# Side-chain chemistry at a minibinder interface with a Bradyrhizobium acyl-CoA dehydrogenase family protein

A helical surface that mixes nonpolar and charged side chains poses a double problem: a binder must cover the nonpolar groups without burying a charge that has no partner. The surface here belongs to an acyl-CoA dehydrogenase family protein from Bradyrhizobium sp. ISRA463, and the minibinder is 89 residues long. All structures and binding effects described are computed, not measured.

Target sequence (possibly a single domain): MDEIARIGAEGAGFKGAQNALNATRFANAAATLGIAQRCYDMMVEYAKGRVLFGGALSDKQAIQSMIVDSWIEIQQNRLMMYTCAEKHDRGEETRVGASMTKLTCTEMVGRVIDRAIQIHGGAGCTYESPLAHWYDTQRMSRIWVGPSEVLKYRVLARHLLTSTGI

Starting binder sequence: SNPEKNSVRALVTLLVRDSSATDDEEQLRLTRRYERKLFEKLVEAIEETDDPELREELIAEGDESAIFIAAREGDPEAYRRYRRRIRRR

Predicted structure:
Amino acid sequence: MDEIARIGAEGAGFKGAQNALNATRFANAAATLGIAQRCYDMMVEYAKGRVLFGGALSDKQAIQSMIVDSWIEIQQNRLMMYTCAEKHDRGEETRVGASMTKLTCTEMVGRVIDRAIQIHGGAGCTYESPLAHWYDTQRMSRIWVGPSEVLKYRVLARHLLTSTGI
Amino acid sequence: SNPEKNSVRALVTLLVRDSSATDDEEQLRLTRRYERKLFEKLVEAIEETDDPELREELIAEGDESAIFIAAREGDPEAYRRYRRRIRRR
């Protein structure tokens, strides 16, 4: 039941509180990526299965655009997350990589959920759908613990402009 | 020591898989618990950091988070408890 939280907390090999925080930020990003992937799969399944006057929903250009944009953004974030995680495992980068990954994944999952709700229409807005619950919970991840503005302006911009050059 | 026990890459691989498969009620419960864990780890990092500049950056994150938690949970003392806990430096 609590495996995701335990894995982050029980990453006992992450010595020191700073390393534990960074590992937890990667874990948060990974959880949001998994939710985004699930929403993407739901978008595709619904769009292919929904037939209206004029053909399947998946034939509509606006729907295709949302699906393609979501897929691309998920792939971009997946690659960046794994790259940063591998650097962390090699001891090369910790706080910057963890903060960047958390920032971009939590912003991306918001866009993917929003598109998934739009594609599902009224069905996506009910409590019988996980989309409404994920919209609420994942929206808070951009505010709570490492708010997007703090990560962007106080962590990343400060690092880039005051400690090392690009 | 054991690289596999310390692997963030392995951790995120597992979490991506599990988060995409978890049902919505369990995911909601995990999200709430995970949020508390993140804040706990942030506070622990503040408590253990000796670098004054890094500590100040972490406190900025902690202040924003504690204010949000106090407001969301209707607990005005949450911010004060947090500030008391980190005052040791």

Each variant is built on and compared with the parent sequence, the best design up to that point. Residues belong to the binder unless labelled as the target's.

## Helix 1 and a position in helix 3

The first variant is Arg9Ala + Ser65Thr. Arg9, in helix 1, rests on target Tyr82 and forms a salt bridge with target Glu86, while Ser65, in helix 3, grazes target Trp144 and Val145. If both mutations are made, the binder is predicted to bind about equally well, so the parent stays. Ala9 keeps only a backbone hydrogen bond to target Asp89, and Thr65 has no lasting contact. The salt bridge appears dispensable, although a new hydrogen bond from Arg72 to target His133 may compensate.

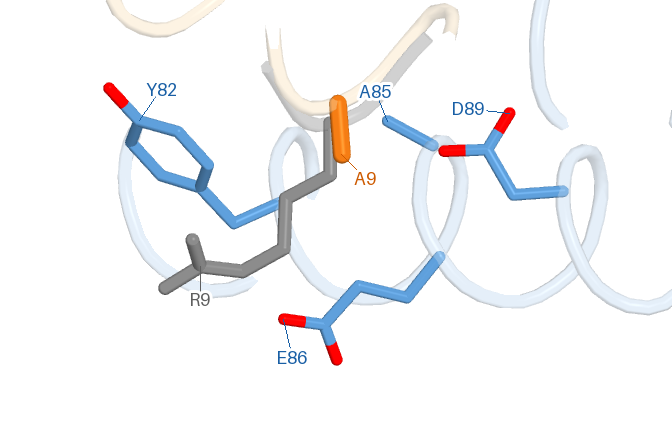
Arg9Ala near target Tyr82, Glu86 and Asp89, with the old side chain gray, the new one orange and target residues blue. Here and below, any dashes link polar atoms that lie close in one sampled model; a bond that most other predictions lack is treated as absent in the text.

Asp18Gly removes a helix 1 carboxylate that only brushes target Ile4. The variant is expected to bind far more strongly, and it becomes the parent. Gly18 makes no stable contact, but the binder repositions: Glu56 pairs with target Arg154, and Glu61 packs against target Arg25 and Lys102. Removing a charge beside a nonpolar residue may allow this seating.

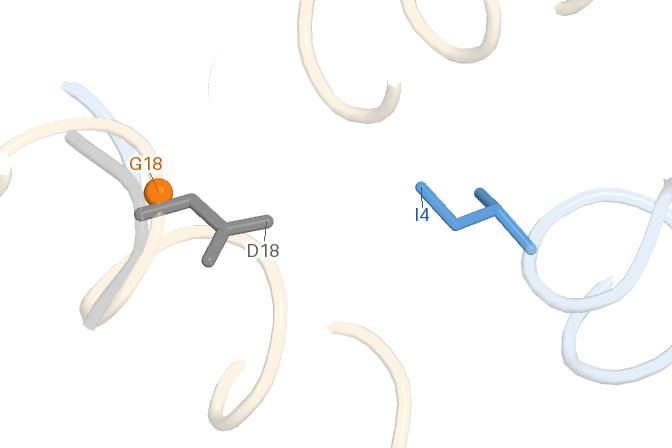
Asp18Gly beside target Ile4.

## Helix 3 and the segments before it

The next change is Arg33Met + Glu57Lys. Arg33, in helix 2, hardly reaches target Met1, whereas Glu57, in helix 3, packs on target Leu21 and Val150 and pairs with target Arg25 and Arg95. The computed outcome is a steep decline in binding. Met33 finds target Ala5, but Lys57 disengages, and the displaced binder loses the salt bridges of Glu53 and Glu56. Repulsion between lysine and the arginines is a plausible cause, though untested alone.

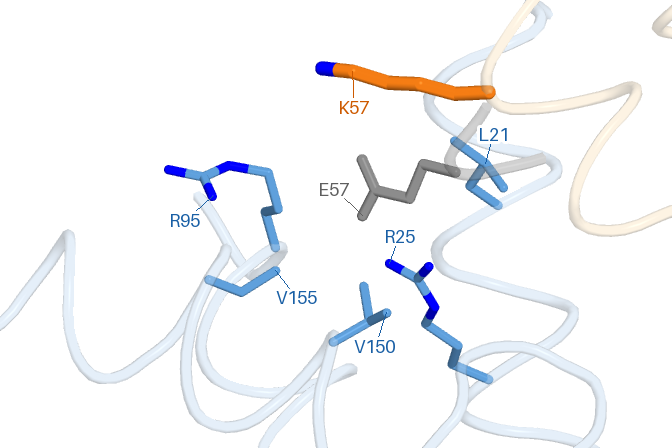
Glu57Lys with target Leu21, Arg25, Arg95 and Val150.

Thr49Leu + Glu53Asp alters a loop residue that skims target Ala17 and a helix 3 residue paired with target Arg158. With these mutations, the binder is expected to bind much less well. Neither new residue holds a contact, and Glu57 loses its bridge to target Arg25 as the binder moves. Aspartate, one methylene shorter, may not reach its partner, but the leucine could also be responsible.

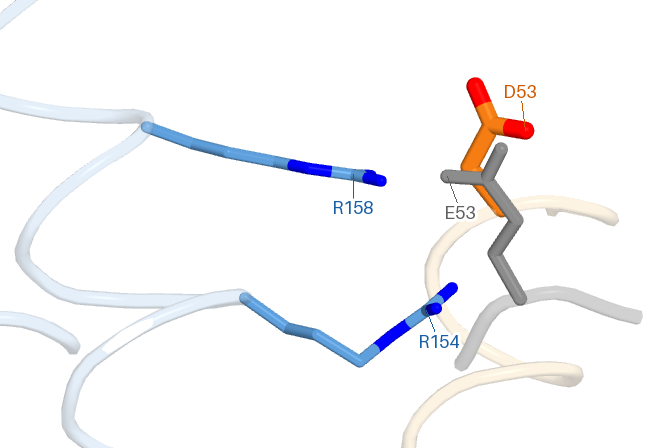
Glu53Asp near target Arg154 and Arg158.

Leu58Met replaces a helix 3 side chain lying against target Leu21. This variant is predicted to bind far more weakly than the parent. Met58 turns to target Ala17, and Glu61 and Glu64 lose their salt bridges to target Lys102. Both side chains are hydrophobic, so leucine's compact, branched shape probably matters.

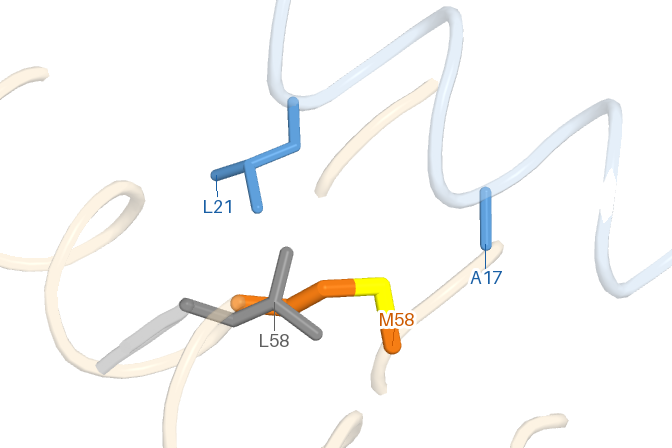
Leu58Met with target Ala17 and Leu21.

Helix 3 next receives Ala60Ile + Asp63Gly. Ala60 lies at the edge of contact with target Pro147 and Val150, as Asp63 does with target Trp144. The modelled result is a decline in binding. Ile60 packs on target Val150 and Arg154, Gly63 has no firm contact, and a shift breaks the salt bridges of Glu53 and Glu56. Isoleucine may crowd the interface, or glycine may loosen the helix.

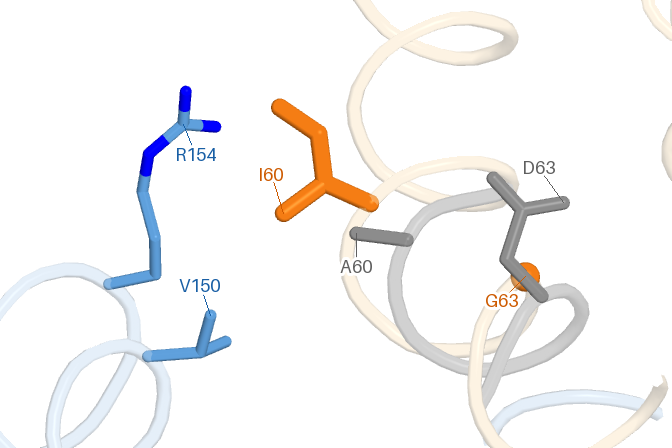
Ala60Ile + Asp63Gly near target Val150 and Arg154, with the old binder overlaid on the new pose.

Glu61Phe replaces a helix 3 residue that lies on target Leu21 and bridges target Arg25 and Lys102. If it is made, predicted binding is much weaker. The ring settles on target Val145, Gly146 and Pro147, the binder moves, and Glu53, Glu56 and Glu64 lose salt bridges too. Nonpolar packing apparently cannot replace a carboxylate between positive charges.

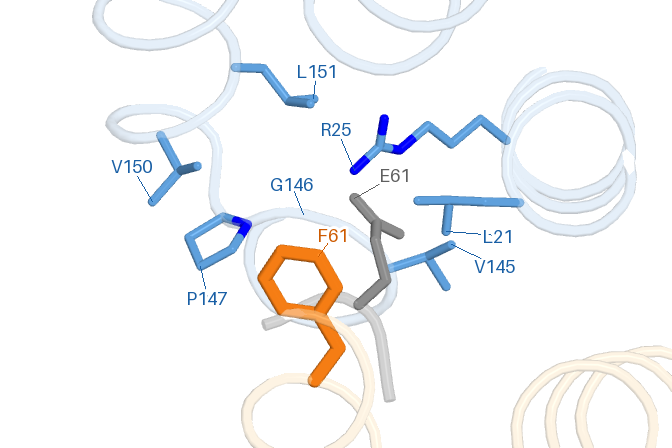
Glu61Phe among target Leu21, Arg25, Val145, Gly146 and Pro147.

## The N-terminal region with positions in helix 3

In Leu15Met + Ser65Thr, the original leucine of helix 1 rests on target Ala27, and the serine lightly touches target Thr24. The variant is predicted to bind more strongly, and both mutations are carried forward. Met15 covers target Ala27 and Ala30, while Thr65 remains marginal. Leu11 gains packing on target Ala23 and Ala27, and Leu42 on target Leu21. Flexible methionine may suit this alanine-rich surface, but its effect is not separated from threonine's.

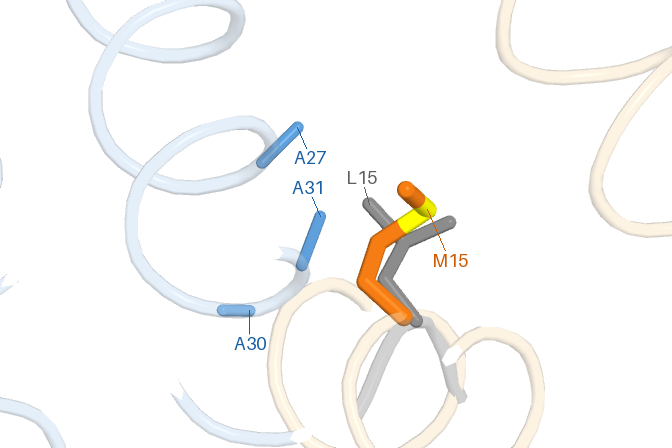
Leu15Met against target Ala27, Ala30 and Ala31.

Arg9Asn + Glu57Asp shortens the partner of target Glu86 and the partner of target Arg25 and Arg95. The computed outcome is a large loss of binding. Asn9 still meets target Tyr82 but has no salt bridge. Asp57 switches to target Arg154 and Arg158, and the shifted Leu58 and Glu61 leave target Leu21. Since an earlier variant tolerated losing Arg9, position 57 is the likelier cause, suggesting that reach matters as well as charge.

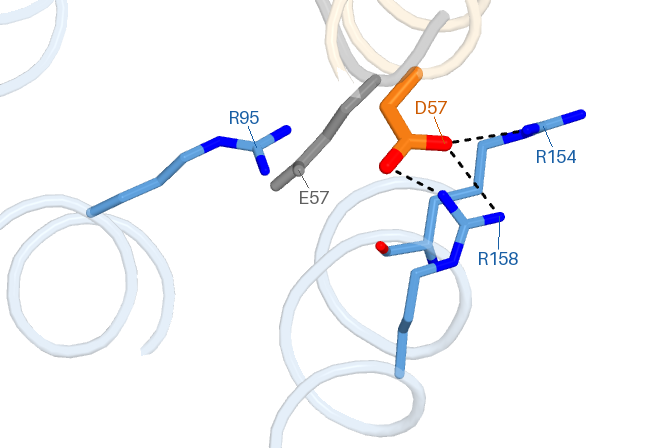
Glu57Asp with target Arg95, Arg154 and Arg158, the old binder overlaid on the new pose.

Lys5Pro + Ser7Asn changes the N-terminal loop, where Lys5 has no regular partner and Ser7 hydrogen-bonds to target Asp89. With both in place, the binder is predicted to bind better, and this becomes the parent. Pro5 also stays clear of the target, Asn7 packs against target Asp89, and Leu38 loses some packing. These contacts do not explain the gain, though proline might stiffen the loop.

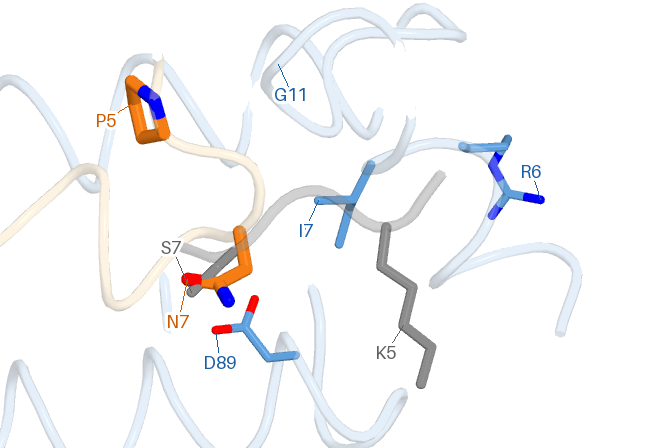
Lys5Pro + Ser7Asn near target Arg6, Ile7, Gly11 and Asp89.

## The loops and helices 2 and 3

Ala21Gly + Thr49Ile alters two loop residues: Ala21 has no persistent contact, and Thr49 grazes target Ala17. The variant is expected to bind far more weakly. Gly21 remains unengaged, while Ile49 packs on target Gly13 and Phe14. The binder moves, separating Glu53 from target Arg158 and Glu57 from target Leu21. The new hydrophobic contact may pull helix 3 out of place.

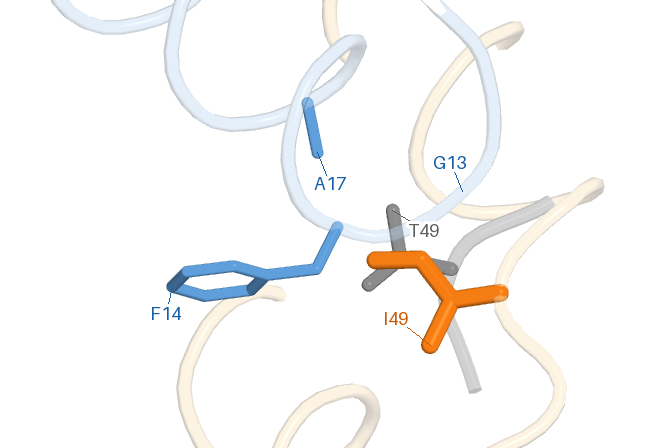
Thr49Ile with target Gly13, Phe14 and Ala17.

Ala45Val + Leu58Phe enlarges a helix 2 residue on target Ala17 and the helix 3 residue on target Leu21. The modelled outcome is a sharp decline in binding. Val45 additionally reaches target Gln18 and Leu21, and Phe58 reaches target Arg95, but the binder shifts and Glu57 loses packing on target Leu21 and Arg25. There is probably too little room for one or both.

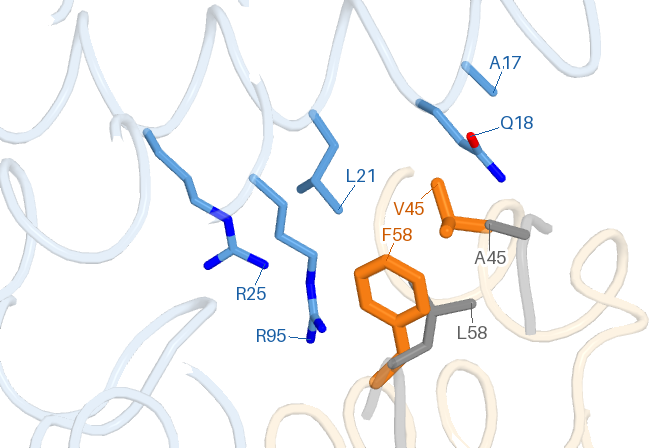
Ala45Val + Leu58Phe near target Ala17, Gln18, Leu21 and Arg95, with the old binder overlaid on the new pose.

Phe68Gln replaces a helix 3 ring that lies on target Thr137. If this mutation is made, the binder is predicted to bind about as well, and the parent is kept. In a shifted pose, Gln68 packs on target Asn28 and Ala31 and hydrogen-bonds to target Gln138, while Ile67 leaves target Trp144. The polar contact seems to balance the lost packing.

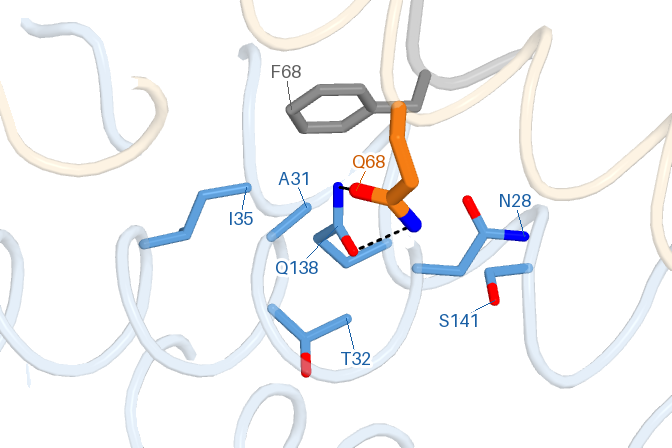
Phe68Gln near target Asn28, Ala31 and Gln138, with the old binder overlaid on the new pose.

Phe68Gln + Ala71Asp again removes the ring from target Thr137 and also changes a helix 3 alanine with no lasting contact. The variant is expected to bind on par with the parent, which stays. Gln68 again bonds to target Gln138, and Asp71 hydrogen-bonds to target His133. That extra bond seems to add little, perhaps because water competes for it.

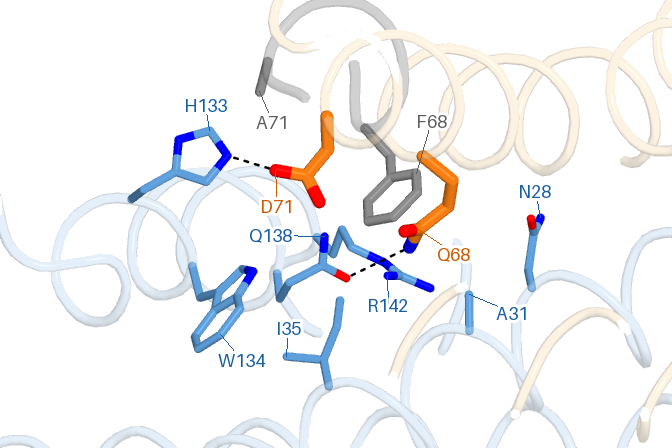
Phe68Gln + Ala71Asp near target Ala31, His133 and Gln138, with the old binder overlaid on the new pose.

Thr49Ile is next made alone, at the loop position bordering target Ala17. The computed outcome is a large decline in binding. Ile49 again meets target Gly13 and Phe14, and Glu53 and Glu57 lose the same contacts as before. Isoleucine thus suffices for the predicted loss. Together with the leucine variant, this suggests that larger hydrophobic groups here disturb the seating of helix 3.

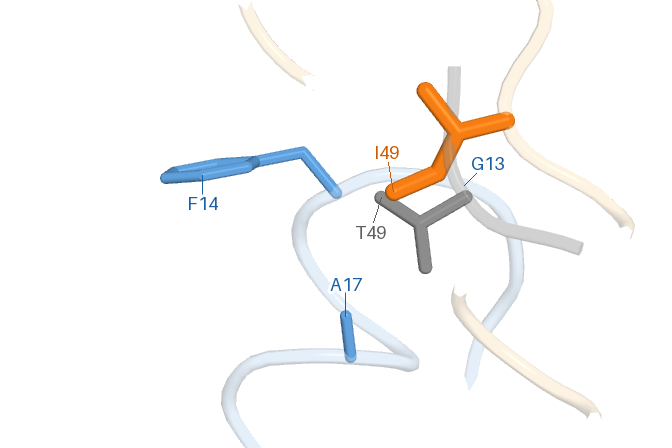
Thr49Ile alone, beside target Gly13, Phe14 and Ala17.

Asn6Tyr changes an N-terminal loop residue with no regular target partner. With it, the binder is expected to bind equally well, leaving the parent unchanged. Tyr6 only brushes target Asp89, so the ring probably buries too little surface to matter.

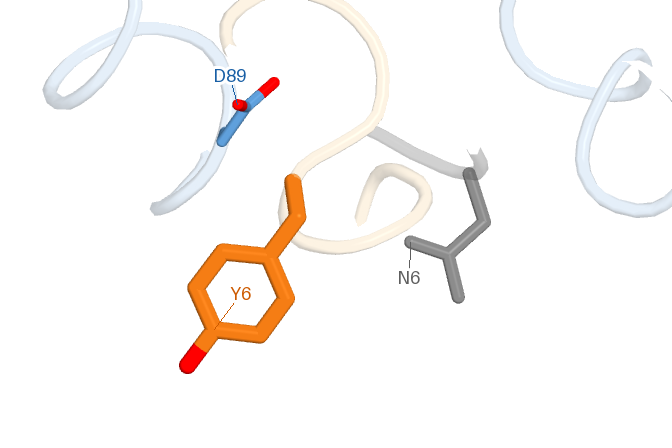
Asn6Tyr near target Asp89, with the old binder overlaid on the new pose.

Leu38Phe enlarges a helix 2 residue that skims target Ala23, Thr24 and Ala27. The variant is predicted to bind much more weakly. Phe38 packs on target Leu21, Thr24 and Val145, but the binder moves and Glu57 loses packing on target Leu21 and Arg25. The ring may act as a wedge.

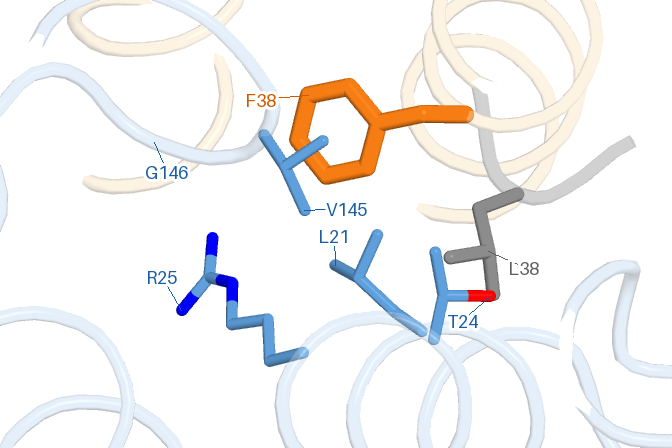
Leu38Phe among target Leu21, Thr24 and Val145, with the old binder overlaid on the new pose.

Leu42Gly + Glu61Tyr changes two residues that touch target Leu21, from helices 2 and 3. Glu61 also bridges target Arg25 and Lys102 and hydrogen-bonds to target Asn28. The modelled result is a steep fall in binding. Gly42 loses contact, Tyr61 keeps only target Thr24, and Glu64 loses its bridge to target Lys102. Loss of the carboxylate probably contributes, as with Glu61Phe, although glycine also removes packing.

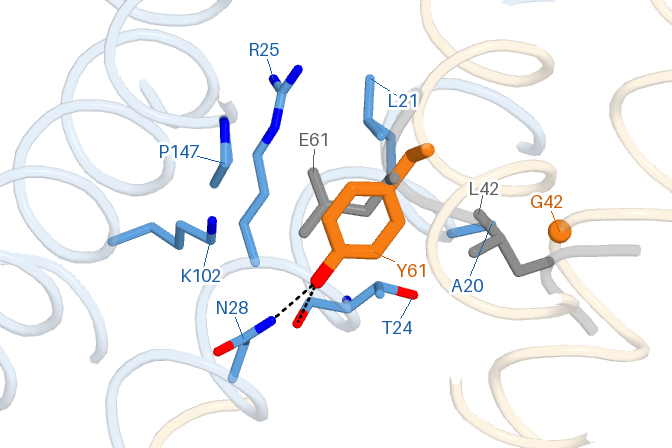
Leu42Gly + Glu61Tyr with target Leu21, Thr24, Arg25, Asn28 and Lys102.

## The assembled interface

The best design carries Lys5Pro + Ser7Asn + Leu15Met + Asp18Gly + Ser65Thr. It is predicted to bind far better than the starting binder, and its interface is modelled with confidence.

Final binder sequence: SNPEPNNVRALVTLMVRGSSATDDEEQLRLTRRYERKLFEKLVEAIEETDDPELREELIAEGDETAIFIAAREGDPEAYRRYRRRIRRR

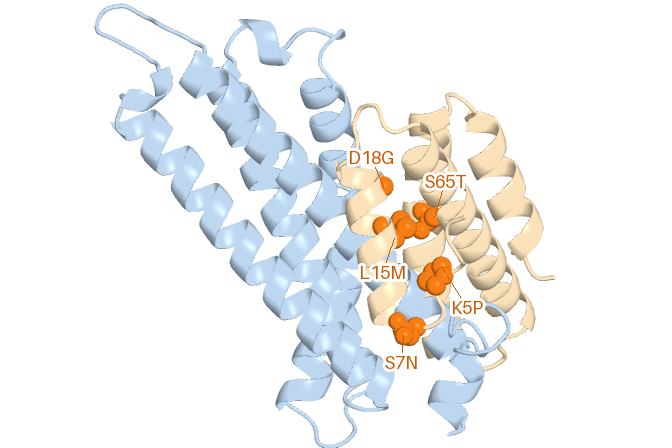
The final complex, with the target pale blue, the binder pale orange and side chains that differ from the start shown as orange spheres.

The predictions favor an acidic face on helix 3. Glu57 pairs with target Arg25 and Arg95, and Glu61 with target Arg25 and Lys102, while Glu53, Glu56 and Glu64 meet target Arg158, Arg154 and Lys102, respectively. Full-length glutamates appear preferable, since every variant replacing Glu53, Glu57 or Glu61 is predicted to bind far worse.

They also favor closely fitted nonpolar groups: Leu42 and Leu58 on target Leu21, Ala45 on target Ala17, and Leu11 and Met15 on the target's alanine-rich helix. Val8, Val12 and Val16 extend this packing to target Phe26, Leu33, Met81 and Tyr82, although they are never varied. Glycine is preferred to aspartate at position 18, while positions 6, 9, 68 and 71 appear tolerant.

The models argue against shortening or reversing the helix 3 charges that face the target's basic residues, replacing Glu61 with a ring, reshaping Leu58, and adding hydrophobic bulk at positions 38 and 49. On this target, a new local contact seldom seems worth dislodging helix 3.